The target is a PhnB-like domain-containing protein from Actinomycetota.

Target sequence: MTFNTYLFFSGGTCAEAFEQYATVFGGEVTIMRNSDVPAEQRMPGAPDEAVMHAALKVGDALLMGSDDPSGDGGPKVGFNVSYTAPDSETAGRVFAALSEGGDVTMPMQATFWAPAFGMVTDRFGVPWMVDCYQAES

Starting minibinder sequence: GIDFKALKASGKLEDIQEARRAFKQMFDASDSQPVPEEYARALHRDFGVTAAELKDVARRKKILQKLFLDYNAAFFTVLYAQQ

A model of the two together, with the target as the first chain:
Amino acid sequence: MTFNTYLFFSGGTCAEAFEQYATVFGGEVTIMRNSDVPAEQRMPGAPDEAVMHAALKVGDALLMGSDDPSGDGGPKVGFNVSYTAPDSETAGRVFAALSEGGDVTMPMQATFWAPAFGMVTDRFGVPWMVDCYQAES
Amino acid sequence: GIDFKALKASGKLEDIQEARRAFKQMFDASDSQPVPEEYARALHRDFGVTAAELKDVARRKKILQKLFLDYNAAFFTVLYAQQ
Repeated sequence: MTFNTYLFFSGGTCAEAFEQYATVFGGEVTIMRNSDVPAEQRMPGAPDEAVMHAALKVGDALLMGSDDPSGDGGPKVGFNVSYTAPDSETAGRVFAALSEGGDVTMPMQATFWAPAFGMVTDRFGVPWMVDCYQAES
Repeated sequence: GIDFKALKASGKLEDIQEARRAFKQMFDASDSQPVPEEYARALHRDFGVTAAELKDVARRKKILQKLFLDYNAAFFTVLYAQQ
């Protein structure tokens, strides 16, 4: 059993975001654009390049999203996407990558419950928690 | 009349697509035609969309985009679950 997140991207940034996530996390990205479906099934008010559906599959994990042509921008609030890295080196690398052009809301640091934990809203407005629970080597 | 909530609740791709198509058709006609009365009643019953909101073309367009987007996410989530 898994729980999957479906993200909506203002400003036409879904494809760029998912390509970046594939670079950061690996896995396979799938992009379906408005132009890939018949005109009557396309997202209303969106250009042909708008992303109707994006998916990133990393092992058994799945992240999904689409562009949001309604223009209700701003950072996504009320949730976080949580990534648990296999070790603190990976946690640091992933956090740095997500932080590029983003807004670090809690710098990557050790806590009493985790050797690495950080929070960042990335440059696409997605709020992340990145952690690692493995004790050091 | 159309029942948008039942179409999504059915969990069938063809039903969800029927709802998406209706939202798009209403959007595409918005600059030239009012929302048909039966659709207006369904939008009110199912989503609380008011007559005043539908009369405002810009507001109506945003509502229809948001409804399409929600049903689009439902469509692809169901599609993925069938793999």

Every structure and outcome here is computed, and none comes from a measurement.

The first candidate, K24L/A73N, is predicted to weaken binding to the target. In the binder's second helix, Lys24 lies against target Glu40, Gln41 and Arg42, whereas leucine meets Glu40 and Pro44. In the fifth helix, Ala73 touches target Tyr6 and Phe8, and the more polar asparagine keeps only Tyr6. Binder Lys66 also loses its salt bridge and hydrogen bond. Either edit could be responsible.

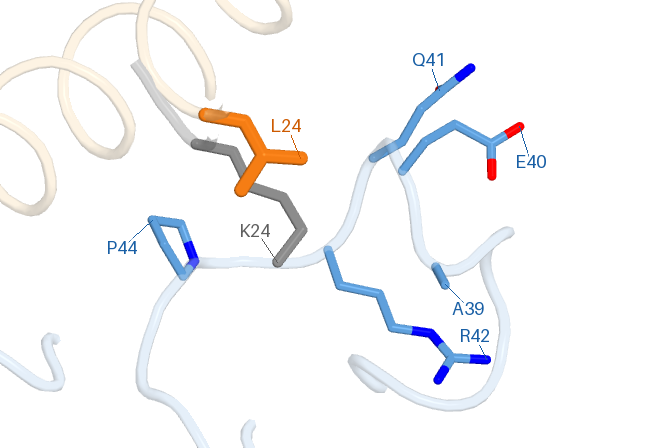
K24L beside target Glu40, Gln41, Arg42 and Pro44, with the old side chain gray, the new one orange and target residues blue. These views use one predicted model apiece and draw its polar contacts as dashes; some don't hold up in repeat predictions, and the text doesn't count them.

If K66Y/F68M is made, the binder is expected to bind worse. In the incumbent's fifth helix, Lys66 forms a salt bridge with target Asp68 and a hydrogen bond with Ser70, while Phe68 rests on the target's Arg42–Met43–Pro44 loop. The candidate gives up both a charge and an aromatic ring, and cannot be placed reliably on the target.

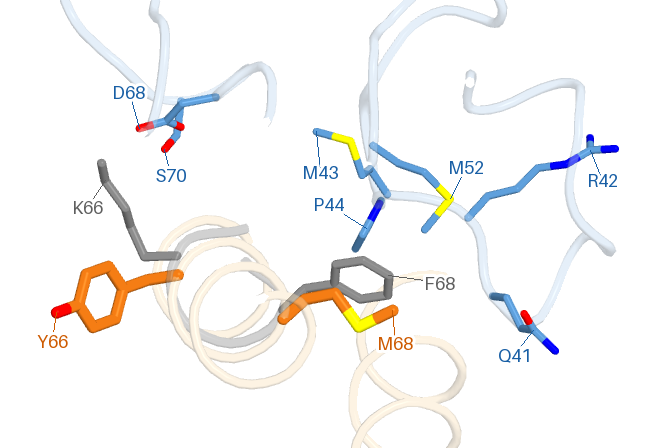
K66Y and F68M near target Arg42, Met43, Pro44, Asp68 and Ser70.

Judged against the incumbent, the predicted hold of K66S/F76A is neither firmer nor looser. Binder Ser66 makes no lasting contact. Phe76, also in the fifth helix, covers target strand residues Met32, Met52 and His53, while alanine touches Tyr6 and His53. New contacts, including a hydrogen bond from binder Asn72 to target Ser66, may offset the losses.

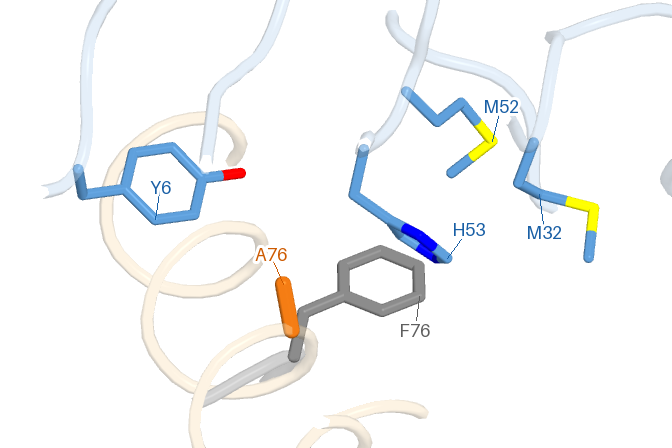
F76A with target Tyr6, Met32, Met52 and His53.

R20L/K62R leaves predicted binding about unchanged. Binder Arg20, in the second helix, only grazes target Met52, and leucine finds no stable partner. Arg62, in the fifth, keeps the positive charge but loses the salt bridge from Lys62 to target Asp72, which suggests that this pairing is dispensable.

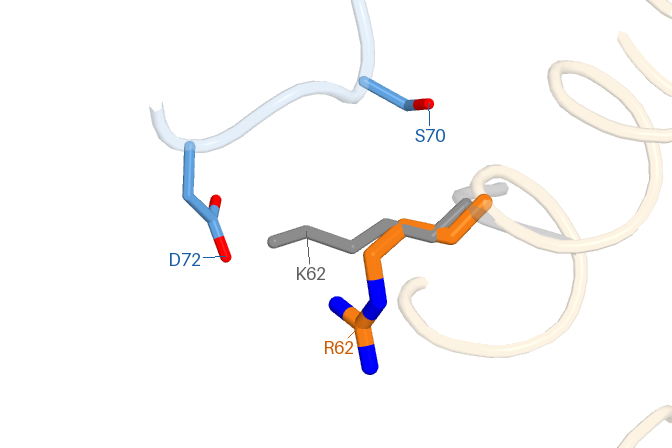
K62R near target Ser70 and Asp72.

With F68L/F76I, the binder is expected to bind far worse. Branched aliphatic side chains replace the binder's rings on the target's Arg42–Pro44 loop and on Met32, Met52 and His53. No dependable complex emerges, so hydrophobicity alone seems insufficient for at least one of these positions.

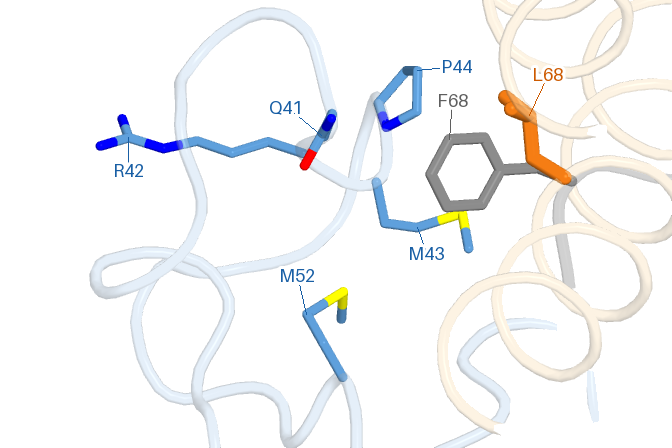
F68L beside target Arg42, Met43 and Pro44.

The F27Y/A73V candidate's modelled hold is about as firm as the incumbent's. In the binder's second helix, Tyr27 sits on target Pro44 and Gly45 just as phenylalanine does, and Val73 keeps alanine's contacts with target Tyr6 and Phe8. Both sites appear to have room for a little more bulk.

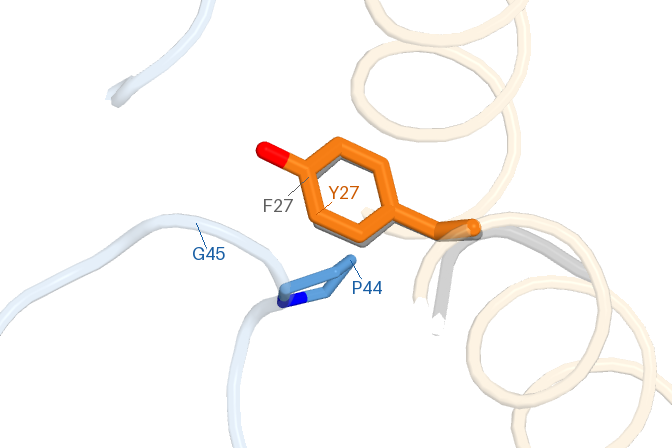
F27Y against target Pro44 and Gly45.

F68L alone is predicted to weaken binding. The binder's Phe68 ring spans target Arg42, Met43 and Pro44, and with leucine the binding mode becomes uncertain. A broad, flat face probably suits this loop better. The drop is smaller than with F68L/F76I, implying that isoleucine at 76 adds a cost in that pair.

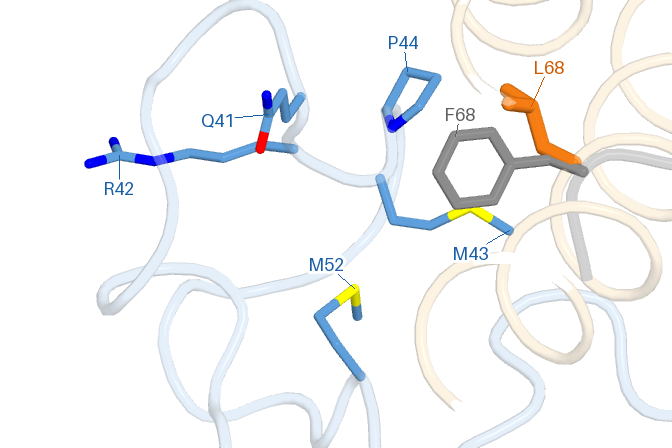
F68L next to target Gln41, Arg42, Met43 and Pro44.

If F68M/F76L is made, binding is expected to be far worse. The binder again loses its rings against the target's Arg42–Pro44 loop and the Met32, Met52 and His53 patch, and no reliable arrangement is found. Flexible methionine may be a poor substitute for a rigid ring, though the two edits are not separated here.

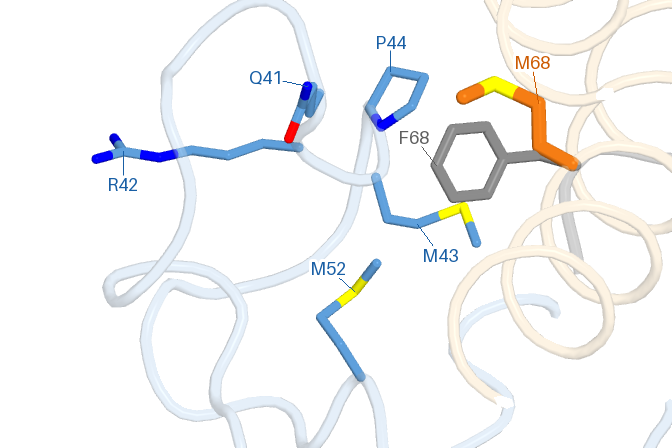
F68M near target Arg42, Met43, Pro44 and Met52.

Relative to the incumbent, Q65K/F76A has much the same predicted grip. In the binder's fifth helix, Gln65 hydrogen-bonds to the backbone of target Pro44 and touches Ser70, whereas lysine only leans on Pro44. Ala76 again meets target Tyr6 and His53. The returning bond from binder Asn72 to target Ser66, and a new contact between binder Thr77 and target Met64, may compensate.

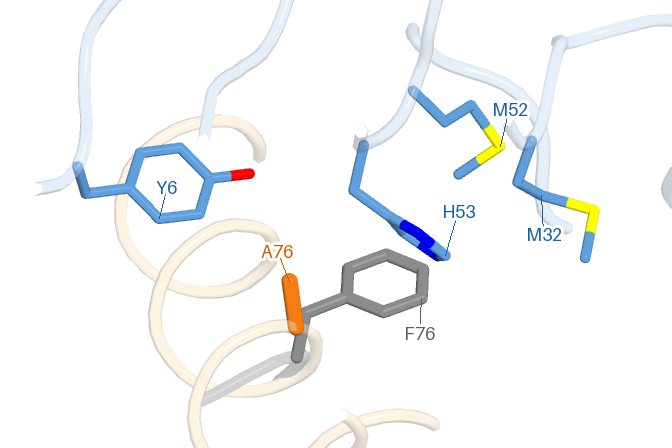
F76A among target Tyr6, Met32, Met52 and His53.

F27Y by itself makes little difference to predicted binding. The binder's ring stays on target Pro44 and Gly45, and the added hydroxyl finds no hydrogen-bond partner there. Either ring seems to serve.

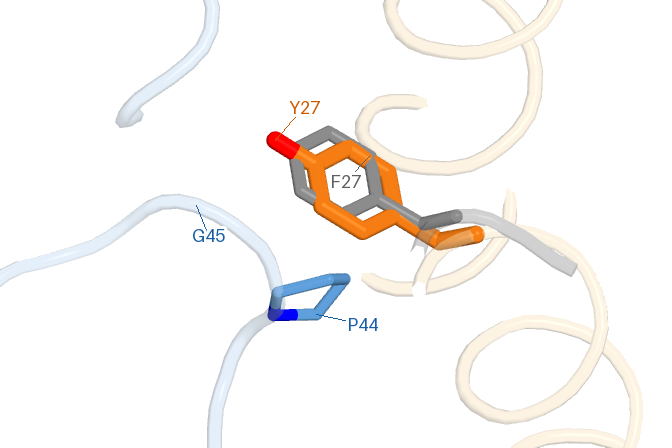
F27Y over target Pro44 and Gly45.

With K62N/F68L, the binder is expected to bind far worse. The edits remove the charge paired with target Asp72 and the ring on the Arg42–Pro44 loop, leaving no trustworthy model of the complex. The fall exceeds that of F68L alone, so binder Lys62 may matter more once Phe68 is gone.

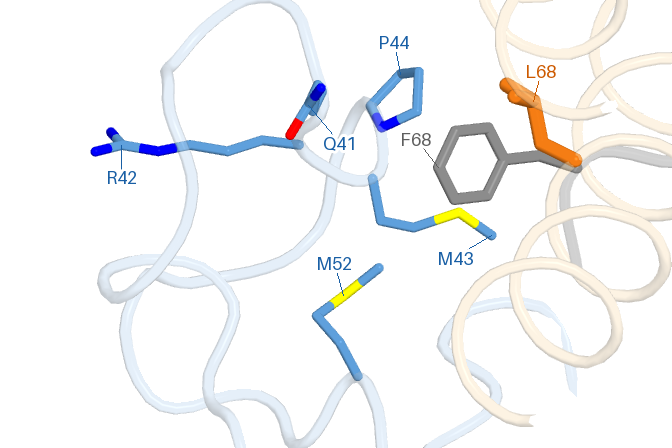
F68L facing target Arg42, Met43 and Pro44.

The computed hold of K24R/D28E roughly matches the incumbent's. Binder Arg24 keeps lysine's contact with target Glu40 and hydrogen-bonds to the backbones of Ala39 and Arg42, to no clear benefit. One turn along the binder's helix, Asp28 has no regular partner, and the longer glutamate just brushes target Pro44.

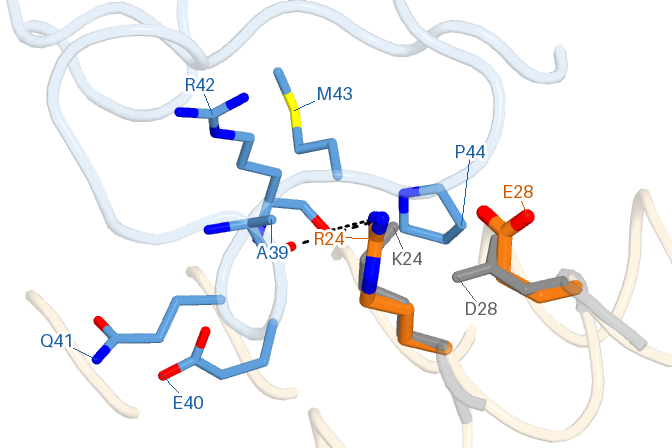
K24R and D28E along the target stretch from Ala39 to Pro44.

A52E/A73T is predicted to strengthen binding, and becomes the incumbent. Binder position 52, in the fourth helix, makes no sustained target contact as either residue. Thr73 sits on target Tyr6 and Phe8 as alanine does, and may fill the space more snugly, although the similarly sized valine brings no gain in F27Y/A73V. Binder Tyr80 shifts from target Leu62 to His53, and binder Lys66 loses its salt bridge. Neither edit can be credited alone.

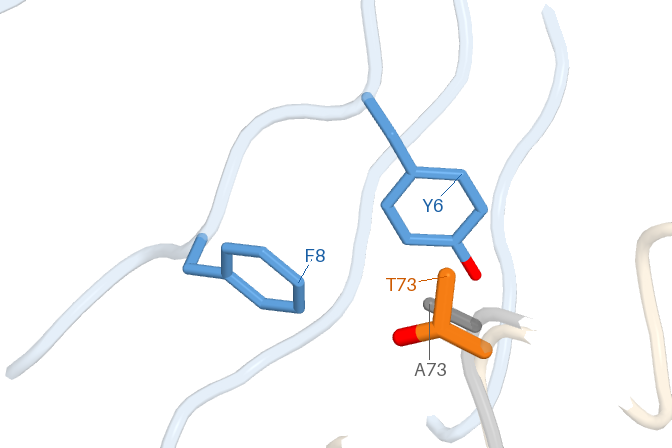
A73T against target Tyr6 and Phe8.

If Y80E is added, the binder is expected to bind better. Near the end of the binder's fifth helix, Tyr80 rests on target strand residues His53 and Ala55. Glutamate instead hydrogen-bonds to His53 and forms a salt bridge with Lys57. Matching these polar side chains with a carboxylate probably explains the gain, and the edit is carried forward.

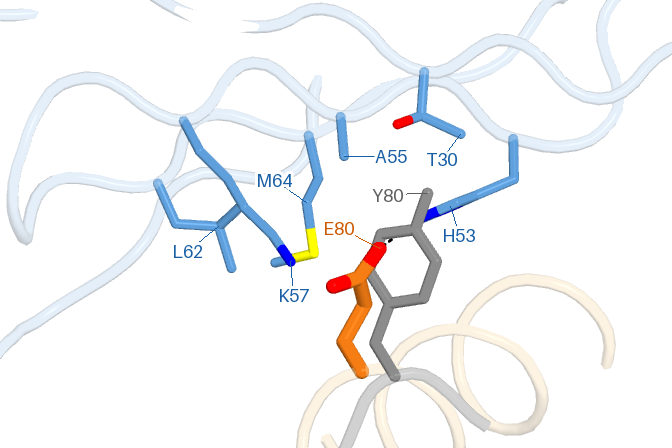
Y80E with target His53, Ala55 and Lys57.

Against this incumbent, the predicted hold of K62Q/F76W is no firmer or looser. Binder Gln62 gives up the salt bridge to target Asp72, while Trp76 covers the same target Met32, Met52 and His53 as phenylalanine. The patch seems to accept a larger ring.

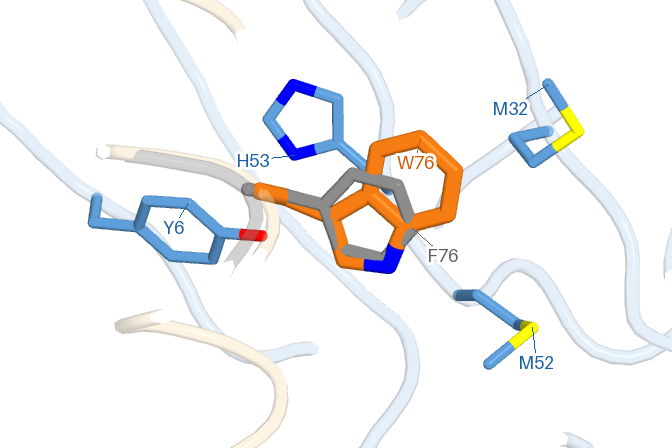
F76W over target Met32, Met52 and His53.

F68I is predicted to weaken binding greatly. Isoleucine keeps target Met43 and Pro44 but loses Arg42. Binder Phe27 also slips off target Gly45, and binder Asn72 loses its hydrogen bond to the backbone of target Met52. New bonds from binder Arg20 to the target's Gln41 and Arg42 backbones do not make up the difference. The ring at 68 may help seat its neighbours as well as itself.

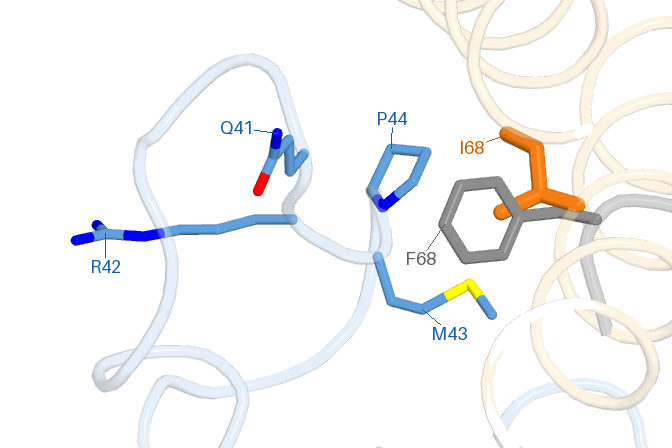
F68I beside target Arg42, Met43 and Pro44.

With K24W/T73L, binding is expected to be far worse. In the incumbent, Lys24 lies along target Glu40 and Arg42, and Thr73 on Tyr6 and Phe8. Both replacements are bulkier, and the candidate has no convincing position on the target. Crowding at either site is a plausible cause.

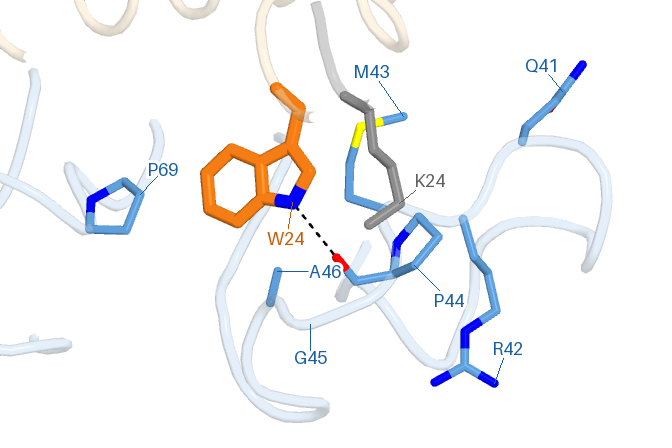
K24W near target Gln41, Arg42, Pro44 and Gly45.

Compared with the incumbent, V49I/V78T has a firmer predicted hold, and takes its place. Neither binder position 49, in a loop, nor 78, in the fifth helix, keeps contact with the target before or after. The neighbouring Thr77 now touches target Tyr6 and Met64, so a small adjustment of the helix may be involved, but the edited residues' own contacts do not explain the gain.

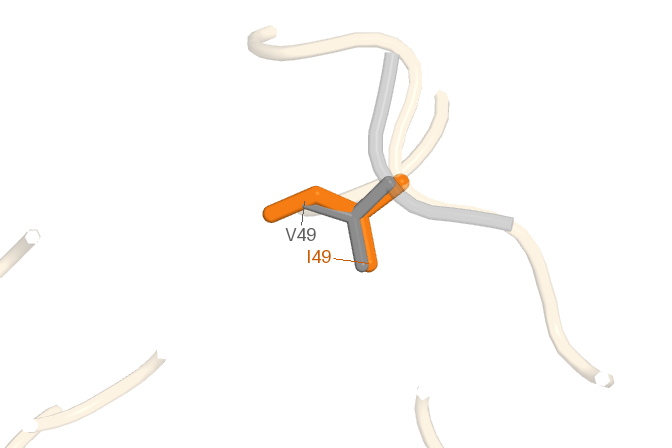
V49I, with no target residue close enough to be drawn.

Q17S leaves predicted binding essentially as it is. In the binder's second helix, Gln17 touches target Gln41 and the shorter serine does not, while binder Phe68 picks up a contact with that residue. Gln17 appears to contribute little, and the incumbent stays.

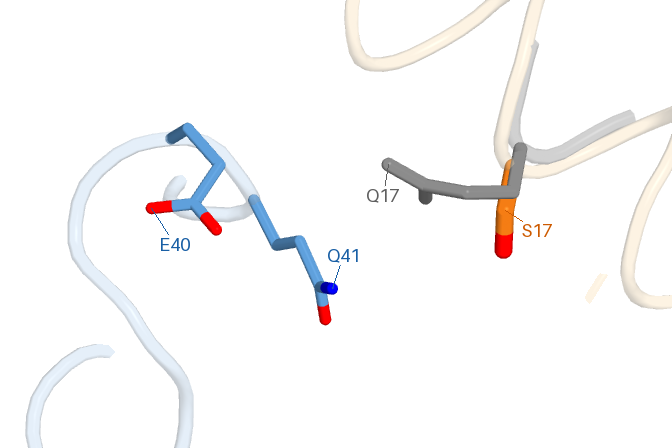
Q17S near target Glu40 and Gln41.

The best design overall carries V49I/A52E/A73T/V78T/Y80E. It is predicted to bind far better than the starting design, with a confidently modelled interface.

Final sequence: GIDFKALKASGKLEDIQEARRAFKQMFDASDSQPVPEEYARALHRDFGITAEELKDVARRKKILQKLFLDYNTAFFTTLEAQQ

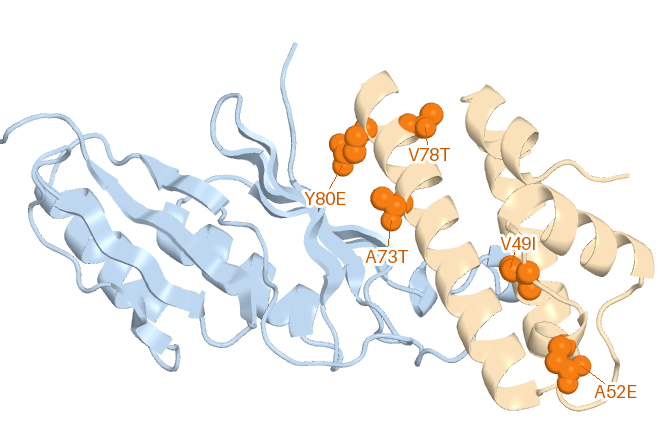
The whole final complex, with the target pale blue, the binder pale orange and the side chains that differ from the start as orange spheres.

The predictions favor a binder that lays its fifth helix across the target's strands and shares the Arg42–Gly45 loop between that helix and the second. The clearest requirement is phenylalanine at binder position 68, since every candidate with leucine, isoleucine or methionine there fares worse. Phenylalanine or tyrosine at 27 covers the same loop, with lysine or arginine nearby at 24.

On the strands, the predictions favor glutamate at binder position 80, facing target His53 and Lys57, and a small residue such as threonine at 73, against target Tyr6 and Phe8. Binder Leu69, Asn72 and Thr77 complete this face. Position 76 tolerates phenylalanine, tryptophan or alanine, and with Phe68 in place the salt bridges from binder Lys62 and Lys66 look optional. Ile49, Glu52 and Thr78 are worth keeping because they arrive in improved candidates, though their roles are unresolved.

The main thing to avoid is losing the ring at 68. Leucine or tryptophan at 24, tyrosine at 66, asparagine at 62, asparagine or leucine at 73, and isoleucine or leucine at 76 also appear only in candidates predicted to bind worse, although always alongside another edit.